# Side-chain swaps in a minibinder against Mll5668

The target is the Mll5668 protein from Mesorhizobium, and the sequence used may be a single domain of it. The site combines a largely nonpolar helical surface with a loop near the C-terminus.

Target sequence: MASYLRQRLAEIQADLALRRPAKRLTFREQVAIATRFLTALGNAKRLLATVHLIDGERTVSDLADLLDLSHSAMCQHLTLLVEQGIVECRAEGTWRYYSCKSEDAKAVIWLLDGLAENNMLPGPPSGPRRP

Starting binder, 79 residues: GVERLLDIAEAGWNELERIAAAGDVERFERVAREEIRRVYEEMERQGGTREATMPYLAFAMLVVPLGQRLRREVARRAS

Computed backbone of the complex, before any changes:
């Protein structure tokens, strides 16, 4: 009985995983989804925080020190990252520990490294001083 | 604006999908770099604004993993 139920649950979970990408998305729909995810990482402090959080858990104070931010500013960034599902928060006593287990976030960081190696990382916006 | 950038990216994506269907990994990787650079240049021509930068990065985020999956698939078939 327990063996049958475990096998049946695994079959259901495998079927659901196959159905997650069941819809065939157009190119424009895929870009829109990717853009929303990148927007959450589209702040230098949030991106750097995510990089530090991939390697292990850190507190708000650790991250604030690492990124030269006030505690409140770091909290605001972390709240956004948690809301977007990029990082997760674990409470232990009075401390909150953050970490990043998002494979999509890791993929973005690897992508940016590759673009930098090829001199294709976006630079600061060029204003009226266009060449 | 951003529609021109997306038109350039979509044309590149369509070509890359066709190359991927043919299983030509070396051509895919070469053309992918060229198409990513073309979209990057359009983003820069538009001043590197957020409205242009995000779709550019989204395009690269779609293309690079597709190439990695293609390489793995072709290697698997060869074994």
């Amino acid at each position: 009985m327990a063996s049958y139920l475990r096998q049946r649950l695994a079959e259901i979970q495998a079927d659901l995983a196959l159905r997650r990408p069941a819809k065939r998305l157009t190119f424009r729909e895929q870009v829109a989804i990717a853009t929303r995810f990148l927007t959450a990482l589209g702040n230098a402090k949030r991106l750097l925080a995510t990089v530090h959080l991939i390697d292990g858990e850190r507190t708000v104070s650790d991250l604030a020190d690492l990124l030269d931010l006030s505690h409140s500013a770091m909290c605001q960034h972390l709240t956004l990252l948690v809301e977007q599902g990029i990082v997760e928060c674990r409470a232990e006593g009075t401390w909150r520990y953050y970490s990043c287990k998002s494979e999509d976030a890791k993929a973005v960081i690897w992508l940016l490294d590759g673009l930098a190696e090829n001199n294709m990382l976006p630079g600061p916006p060029s204003g009226p001083r266009r060449p | 604006g951003v529609e021109r950038l997306l038109d350039i990216a979509e044309a590149g994506w369509n070509e890359l999908e066709r190359i991927a269907a043919a299983g030509d990994v070396e051509r895919f990787e070469r053309v992918a770099r060229e198409e990513i650079r073309r979209v990057y240049e359009e983003m820069e021509r538009q001043g590197g604004t957020r409205e242009a930068t995000m779709p550019y990065l989204a395009f690269a985020m779609l293309v690079v993993p597709l190439g990695q999956r293609l390489r793995r698939e072709v290697a698997r078939r060869a074994s």

All structures and binding outcomes here are computed predictions, not experimental measurements.

At the start, binder helix 1 surrounds target F27 and forms salt bridges to target R28. Helix 2 meets target M120 and P122 in the loop, while helix 3 covers the nonpolar surface around target A34, L38 and L111. Each trial alters the incumbent, the best design so far.

Trial 1. Relative to the incumbent, F59Y leaves the predicted association with the target about the same. Either ring at this helix 3 position rests against target F27, so the added hydroxyl appears tolerated but unhelpful. The swap is not kept.

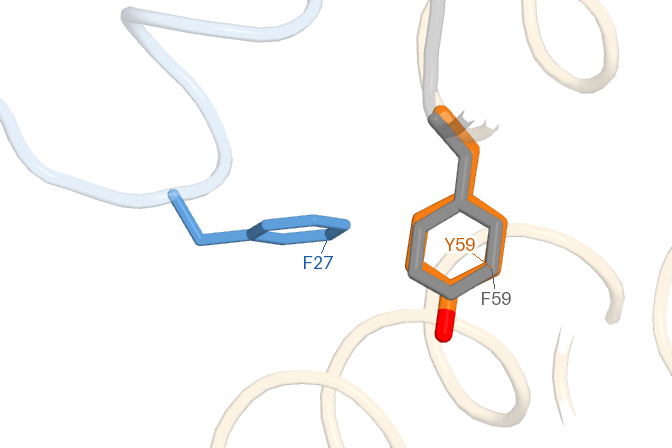
F59Y beside target F27, with the old side chain in gray, the new one in orange and the target in blue. Dashes in these pictures mark polar contacts in a single prediction; the text goes by what most predictions agree on, which may be fewer bonds.

Trial 2. Once P55S and Y56T are introduced, the binder is predicted to bind far more loosely. In helix 3, P55 only grazes target V31 and T35, whereas Y56 lies against target L115 and P122 and hydrogen-bonds to the backbone of target M120. The variant cannot be placed reliably. Threonine is probably too short to replace the tyrosine, although the two effects are not separated. Both swaps are dropped.

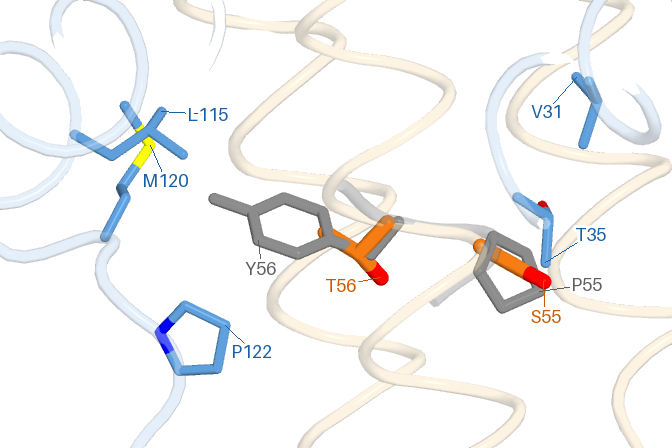
P55S and Y56T laid onto the incumbent's pose, with target V31, T35, L115, M120 and P122.

Trial 3. Engineered into the incumbent, A9E and E10W greatly loosen modelled binding. Both original helix 1 residues touch target F27, and E10 also forms a salt bridge with target R28. No dependable pose emerges. Tryptophan cannot keep that bridge, and glutamate at position 9 would put a charge beside an aromatic ring, so either could be responsible. Neither is kept.

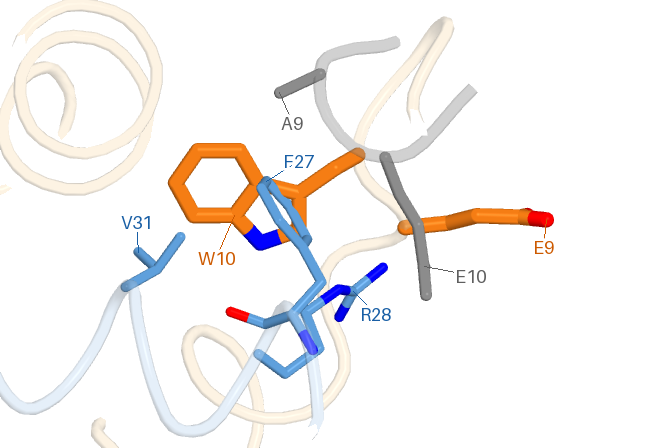
A9E and E10W laid onto the incumbent's pose, with target F27, R28 and V31.

Trial 4. Relative to the incumbent, L57K with M61W sharply weakens the predicted association. In helix 3, L57 contacts target P122, and M61 sits in a pocket lined by target A34, F37, L38 and V108. The variant's placement is uncertain. Lysine may bury a charge, or tryptophan may overfill the pocket. The incumbent stands.

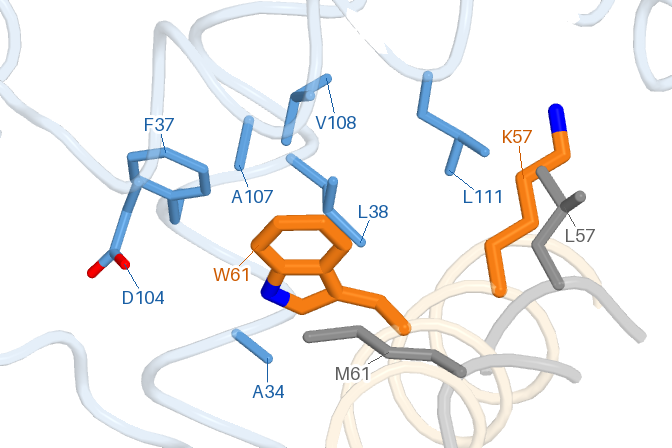
L57K and M61W, with target residues including A34, F37, L38 and V108.

Trial 5. With M61F alone, the binder is predicted to bind more tightly. The pose shifts, and the ring keeps methionine's contacts with target F37 and V108 while exchanging target A34 and L38 for D104, A107 and L111. Binder L62 gains target A34, and binder V64 loses target L111. A rigid, flat ring plausibly fills this mostly nonpolar pocket better than a flexible chain. M61F is carried forward.

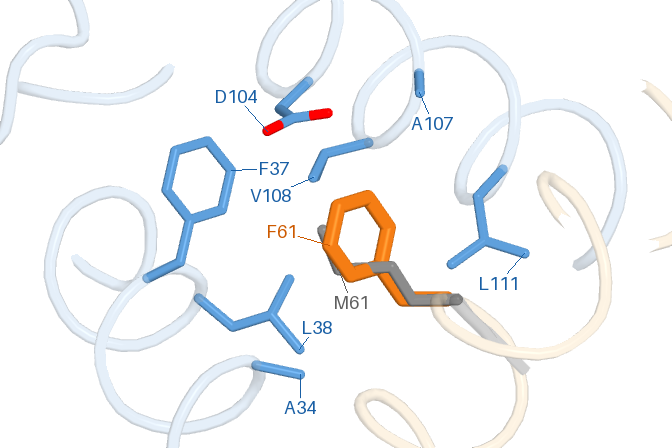
M61F among target A34, F37, L38, D104, A107, V108 and L111.

Trial 6. Built into the incumbent, L57I greatly loosens predicted binding. The helix 3 leucine lies against target P122, and the isoleucine variant has no reliable pose. Because the two residues match in size and are both nonpolar, shape is the likely cause: branching next to the backbone may fit this position poorly. L57 stays.

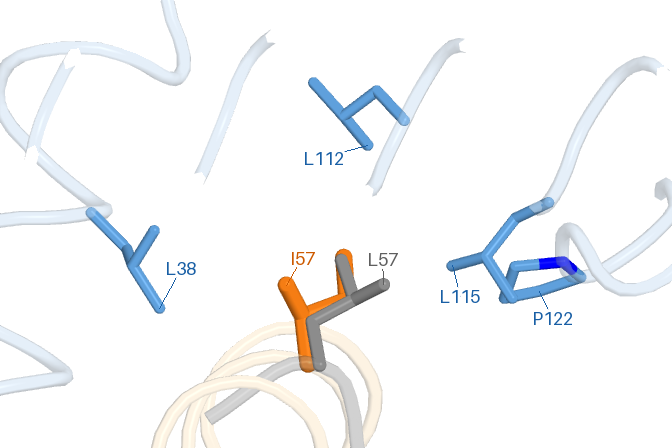
L57I with target L38, L112, L115 and P122.

Trial 7. Relative to the incumbent, T53S with P65L strengthens the computed association. Both lie in helix 3. Serine keeps threonine's contact with target P122, and leucine brushes target D104 and A107, where proline had no lasting contact. Binder F61 adds target A34 and L38, and binder V64 regains target L111, while binder I36 and G47 lose target M120 and S126, respectively. Removing a mid-helix proline may let the helix seat better, but neither swap is tested alone. Both are carried forward.

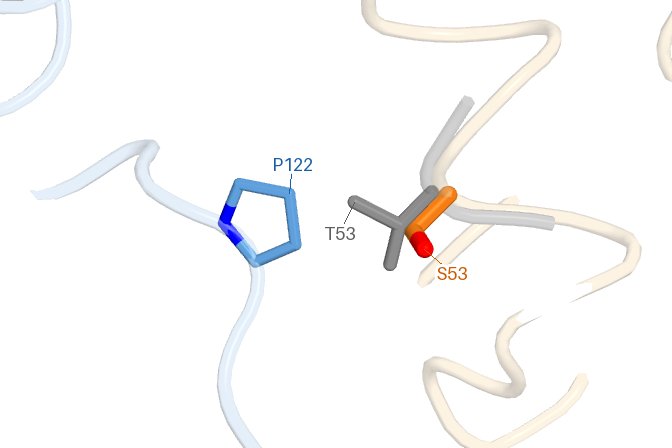
T53S beside target P122.

Trial 8. Once F61N and R71T are introduced, the binder is expected to bind far more loosely. F61 fills the target pocket, whereas R71, further along helix 3, only skims target W110. The variant's position is unresolved. A small polar amide in the nonpolar pocket is the likelier cause, though R71T may contribute. Both are discarded.

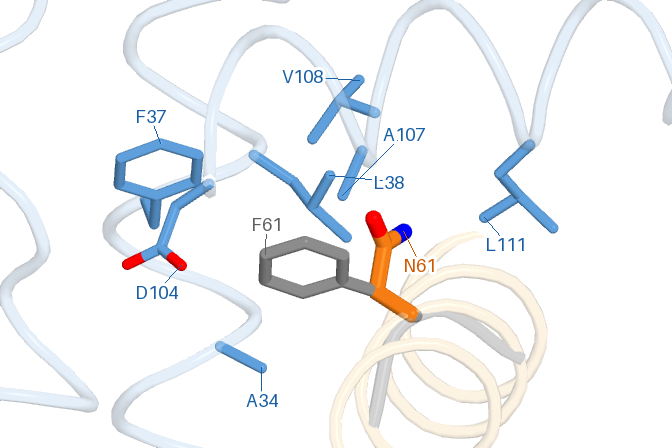
F61N laid onto the incumbent's pose, with target residues including A34, F37, L38 and V108.

Trial 9. Engineered into the incumbent, E10R and Y56L greatly loosen predicted binding. Binder R10 still touches target F27, but it sets a positive charge near target R28 in place of a salt bridge. Binder L56 holds none of tyrosine's contacts with target L115, M120 and P122, and binder R37 and L57 also lose contacts with the loop. Charge repulsion and a weaker hold on the loop may both matter. Neither swap is kept.

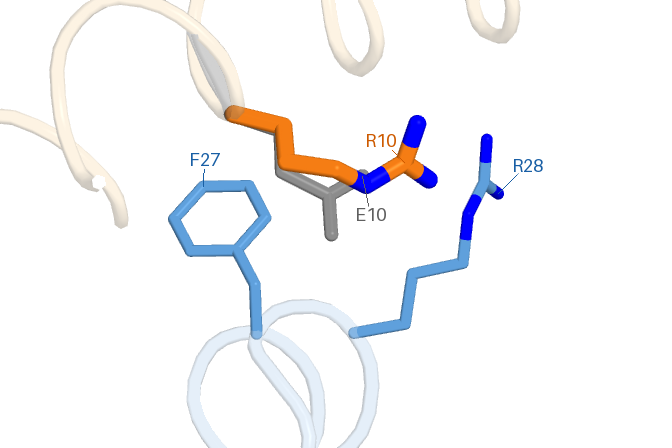
E10R near target F27 and R28, with the old binder laid onto the new pose.

Trial 10. Relative to the incumbent, F61M with L65P severely weakens the modelled association. Both restore starting residues in helix 3. Methionine still occupies the pocket but misses target D104, and proline has no stable contact. Binder Y56 loses target L115 and binder L62 loses target A34, although binder I36 and A58 gain contacts. The result agrees with trials 5 and 7 without showing each reversal's share. The incumbent stands.

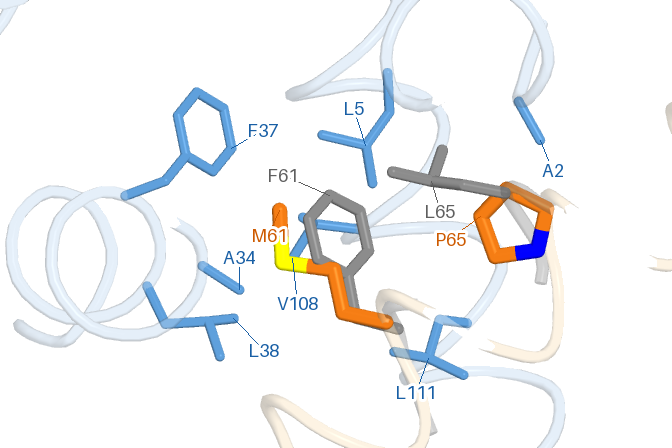
F61M and L65P, with target residues including A34, F37, L38 and V108.

Trial 11. With E3W and F61Q in place, the binder is predicted to bind far more loosely. In helix 1, tryptophan leans on target R28 where glutamate formed a salt bridge. In the pocket, glutamine retains only target V108. Losing either the charge pair or the nonpolar filling could explain the result. Both swaps are dropped.

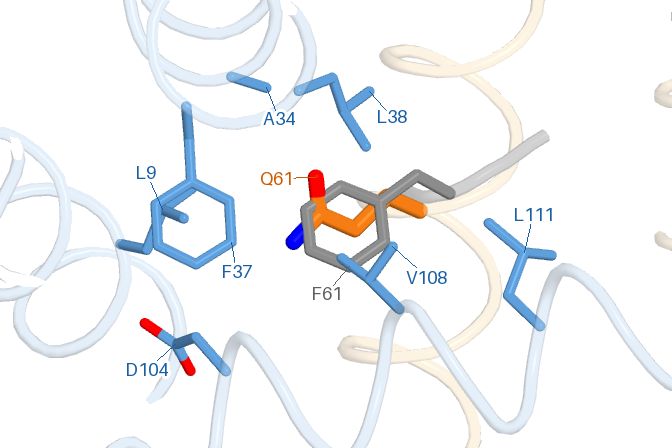
F61Q with target residues including A34, F37, L38 and V108.

Trial 12. Built into the incumbent, E44R and Q68R tighten predicted binding. In helix 2, position 44 gives up a backbone hydrogen bond with target R129 and now just grazes target G123 and P124. In helix 3, Q68 only skims target A107 and W110, whereas R68 lies against A107 and hydrogen-bonds to the backbone of target E103. Binder R37 loses its packing with target M120. The longer reach of R68 is a plausible explanation, but its effect is not isolated. Both are carried forward.

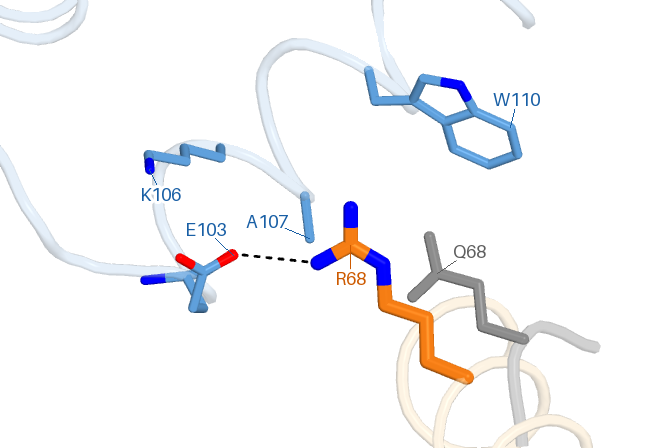
Q68R with target E103, K106, A107 and W110.

Trial 13. Relative to the incumbent, M54H with F61V sharply weakens the predicted association. In helix 3, M54 covers target T35 and L38, adjoining the pocket that F61 fills. No trustworthy pose is found. Histidine is more polar than methionine and valine much smaller than phenylalanine, so both may erode the nonpolar core of the interface. Neither is kept.

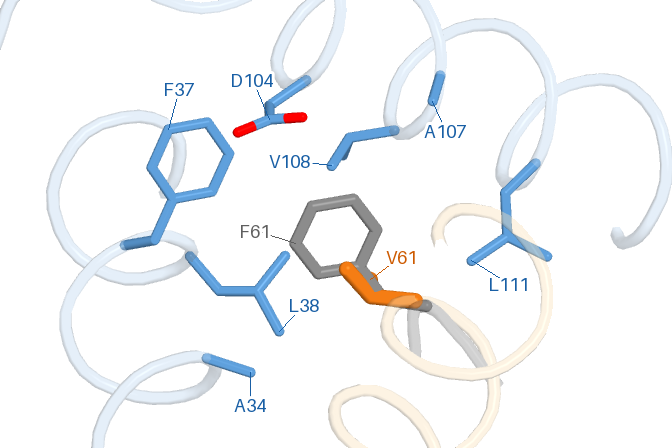
F61V with target residues including A34, F37, L38 and V108.

Trial 14. Once E17W and V64F are introduced, the binder is predicted to bind about as before. In helix 1, position 17 trades a salt bridge with target R24 for nonpolar contact with target L16. In helix 3, position 64 keeps target W110 and exchanges target L111 for A107. Other binder residues both gain and lose contacts, so the changes may offset one another. The incumbent stands.

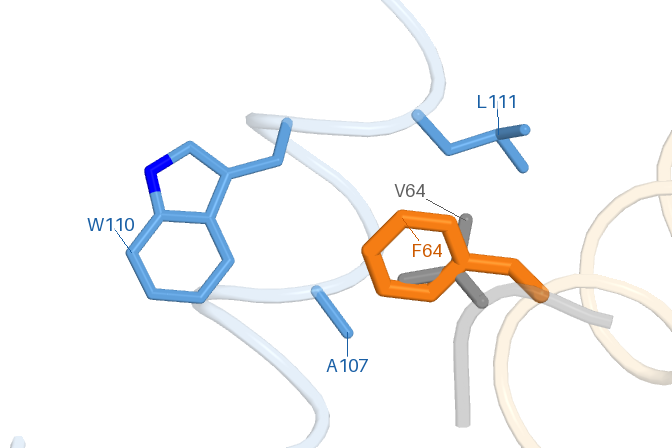
V64F with target A107, W110 and L111.

Trial 15. Engineered into the incumbent, E73D roughly preserves computed binding. Neither acid at this helix 3 position makes lasting contact with the target, which probably explains the indifference. Binder R37 regains target M120 without evident benefit. The swap is not kept.

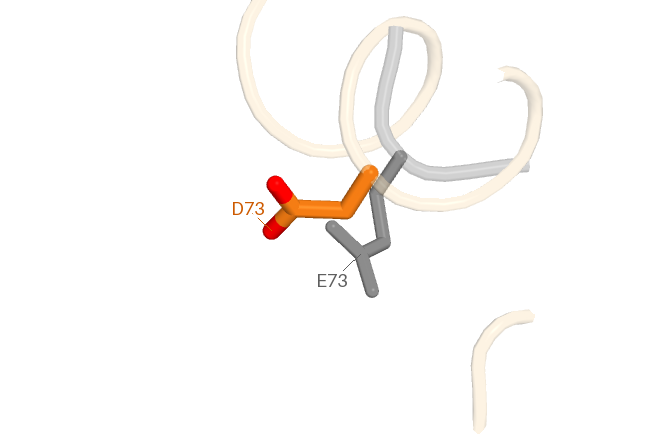
E73D, with no target residue close enough to be drawn.

Trial 16. Relative to the incumbent, G47L with F61V greatly weakens the predicted association. G47, in a binder loop, shares a backbone-to-backbone hydrogen bond with target S126, which leucine loses. Valine touches target L38, V108 and L111 but misses A34, F37 and D104, and binder V64 loses target W110. An underfilled pocket and a less flexible binder loop are both plausible causes. Both swaps are dropped.

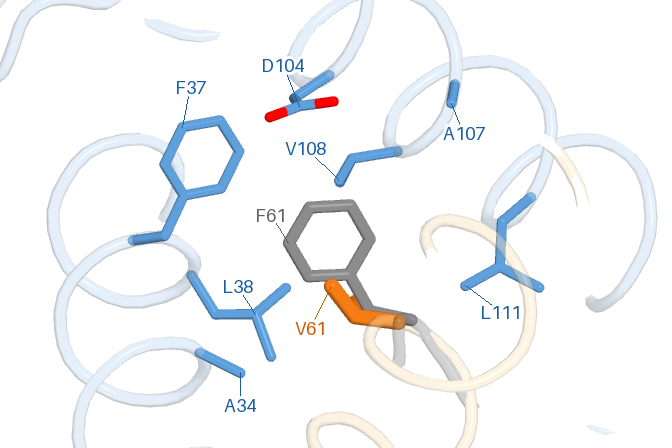
F61V among target A34, F37, L38, D104, A107, V108 and L111.

The best design overall is that of trial 12, carrying E44R, T53S, M61F, P65L and Q68R. Its predicted binding is far better than that of the starting binder, and its interface is modelled with confidence.

Final sequence: GVERLLDIAEAGWNELERIAAAGDVERFERVAREEIRRVYEEMRRQGGTREASMPYLAFAFLVVLLGRRLRREVARRAS

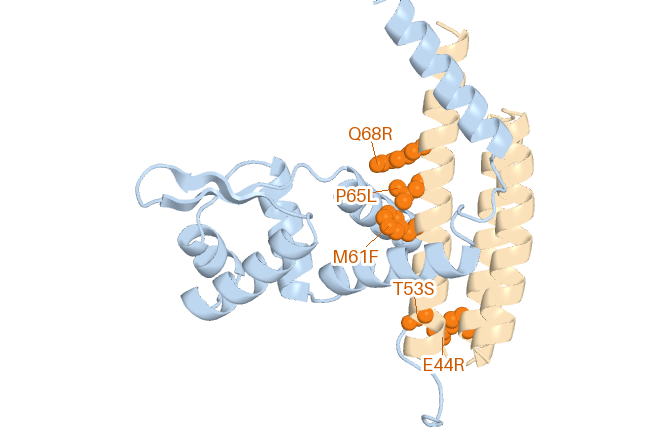
The final complex, with the target in pale blue, the binder in pale orange and side chains that differ from the start as orange spheres.

The predictions favor a binder whose helix 3 presents a closely fitted nonpolar face. The clearest preferences, each tested alone, are phenylalanine over methionine at position 61, in the pocket of target A34, F37, L38 and V108, and leucine over isoleucine at 57, beside target P122. Paired swaps suggest keeping methionine at 54, tyrosine at 56 for the target loop, a small residue at 9 beside target F27, and acids at 3 and 10 facing target R28. Serine at 53 with leucine at 65 is favored as a pair, as are arginines at 44 and 68. Positions 59 and 73 tolerate the conservative changes tried. With the caution that paired swaps share responsibility, the predictions disfavor small, polar or oversized residues at 61, proline at 65, shorter side chains at 56, and positive charge next to target R28.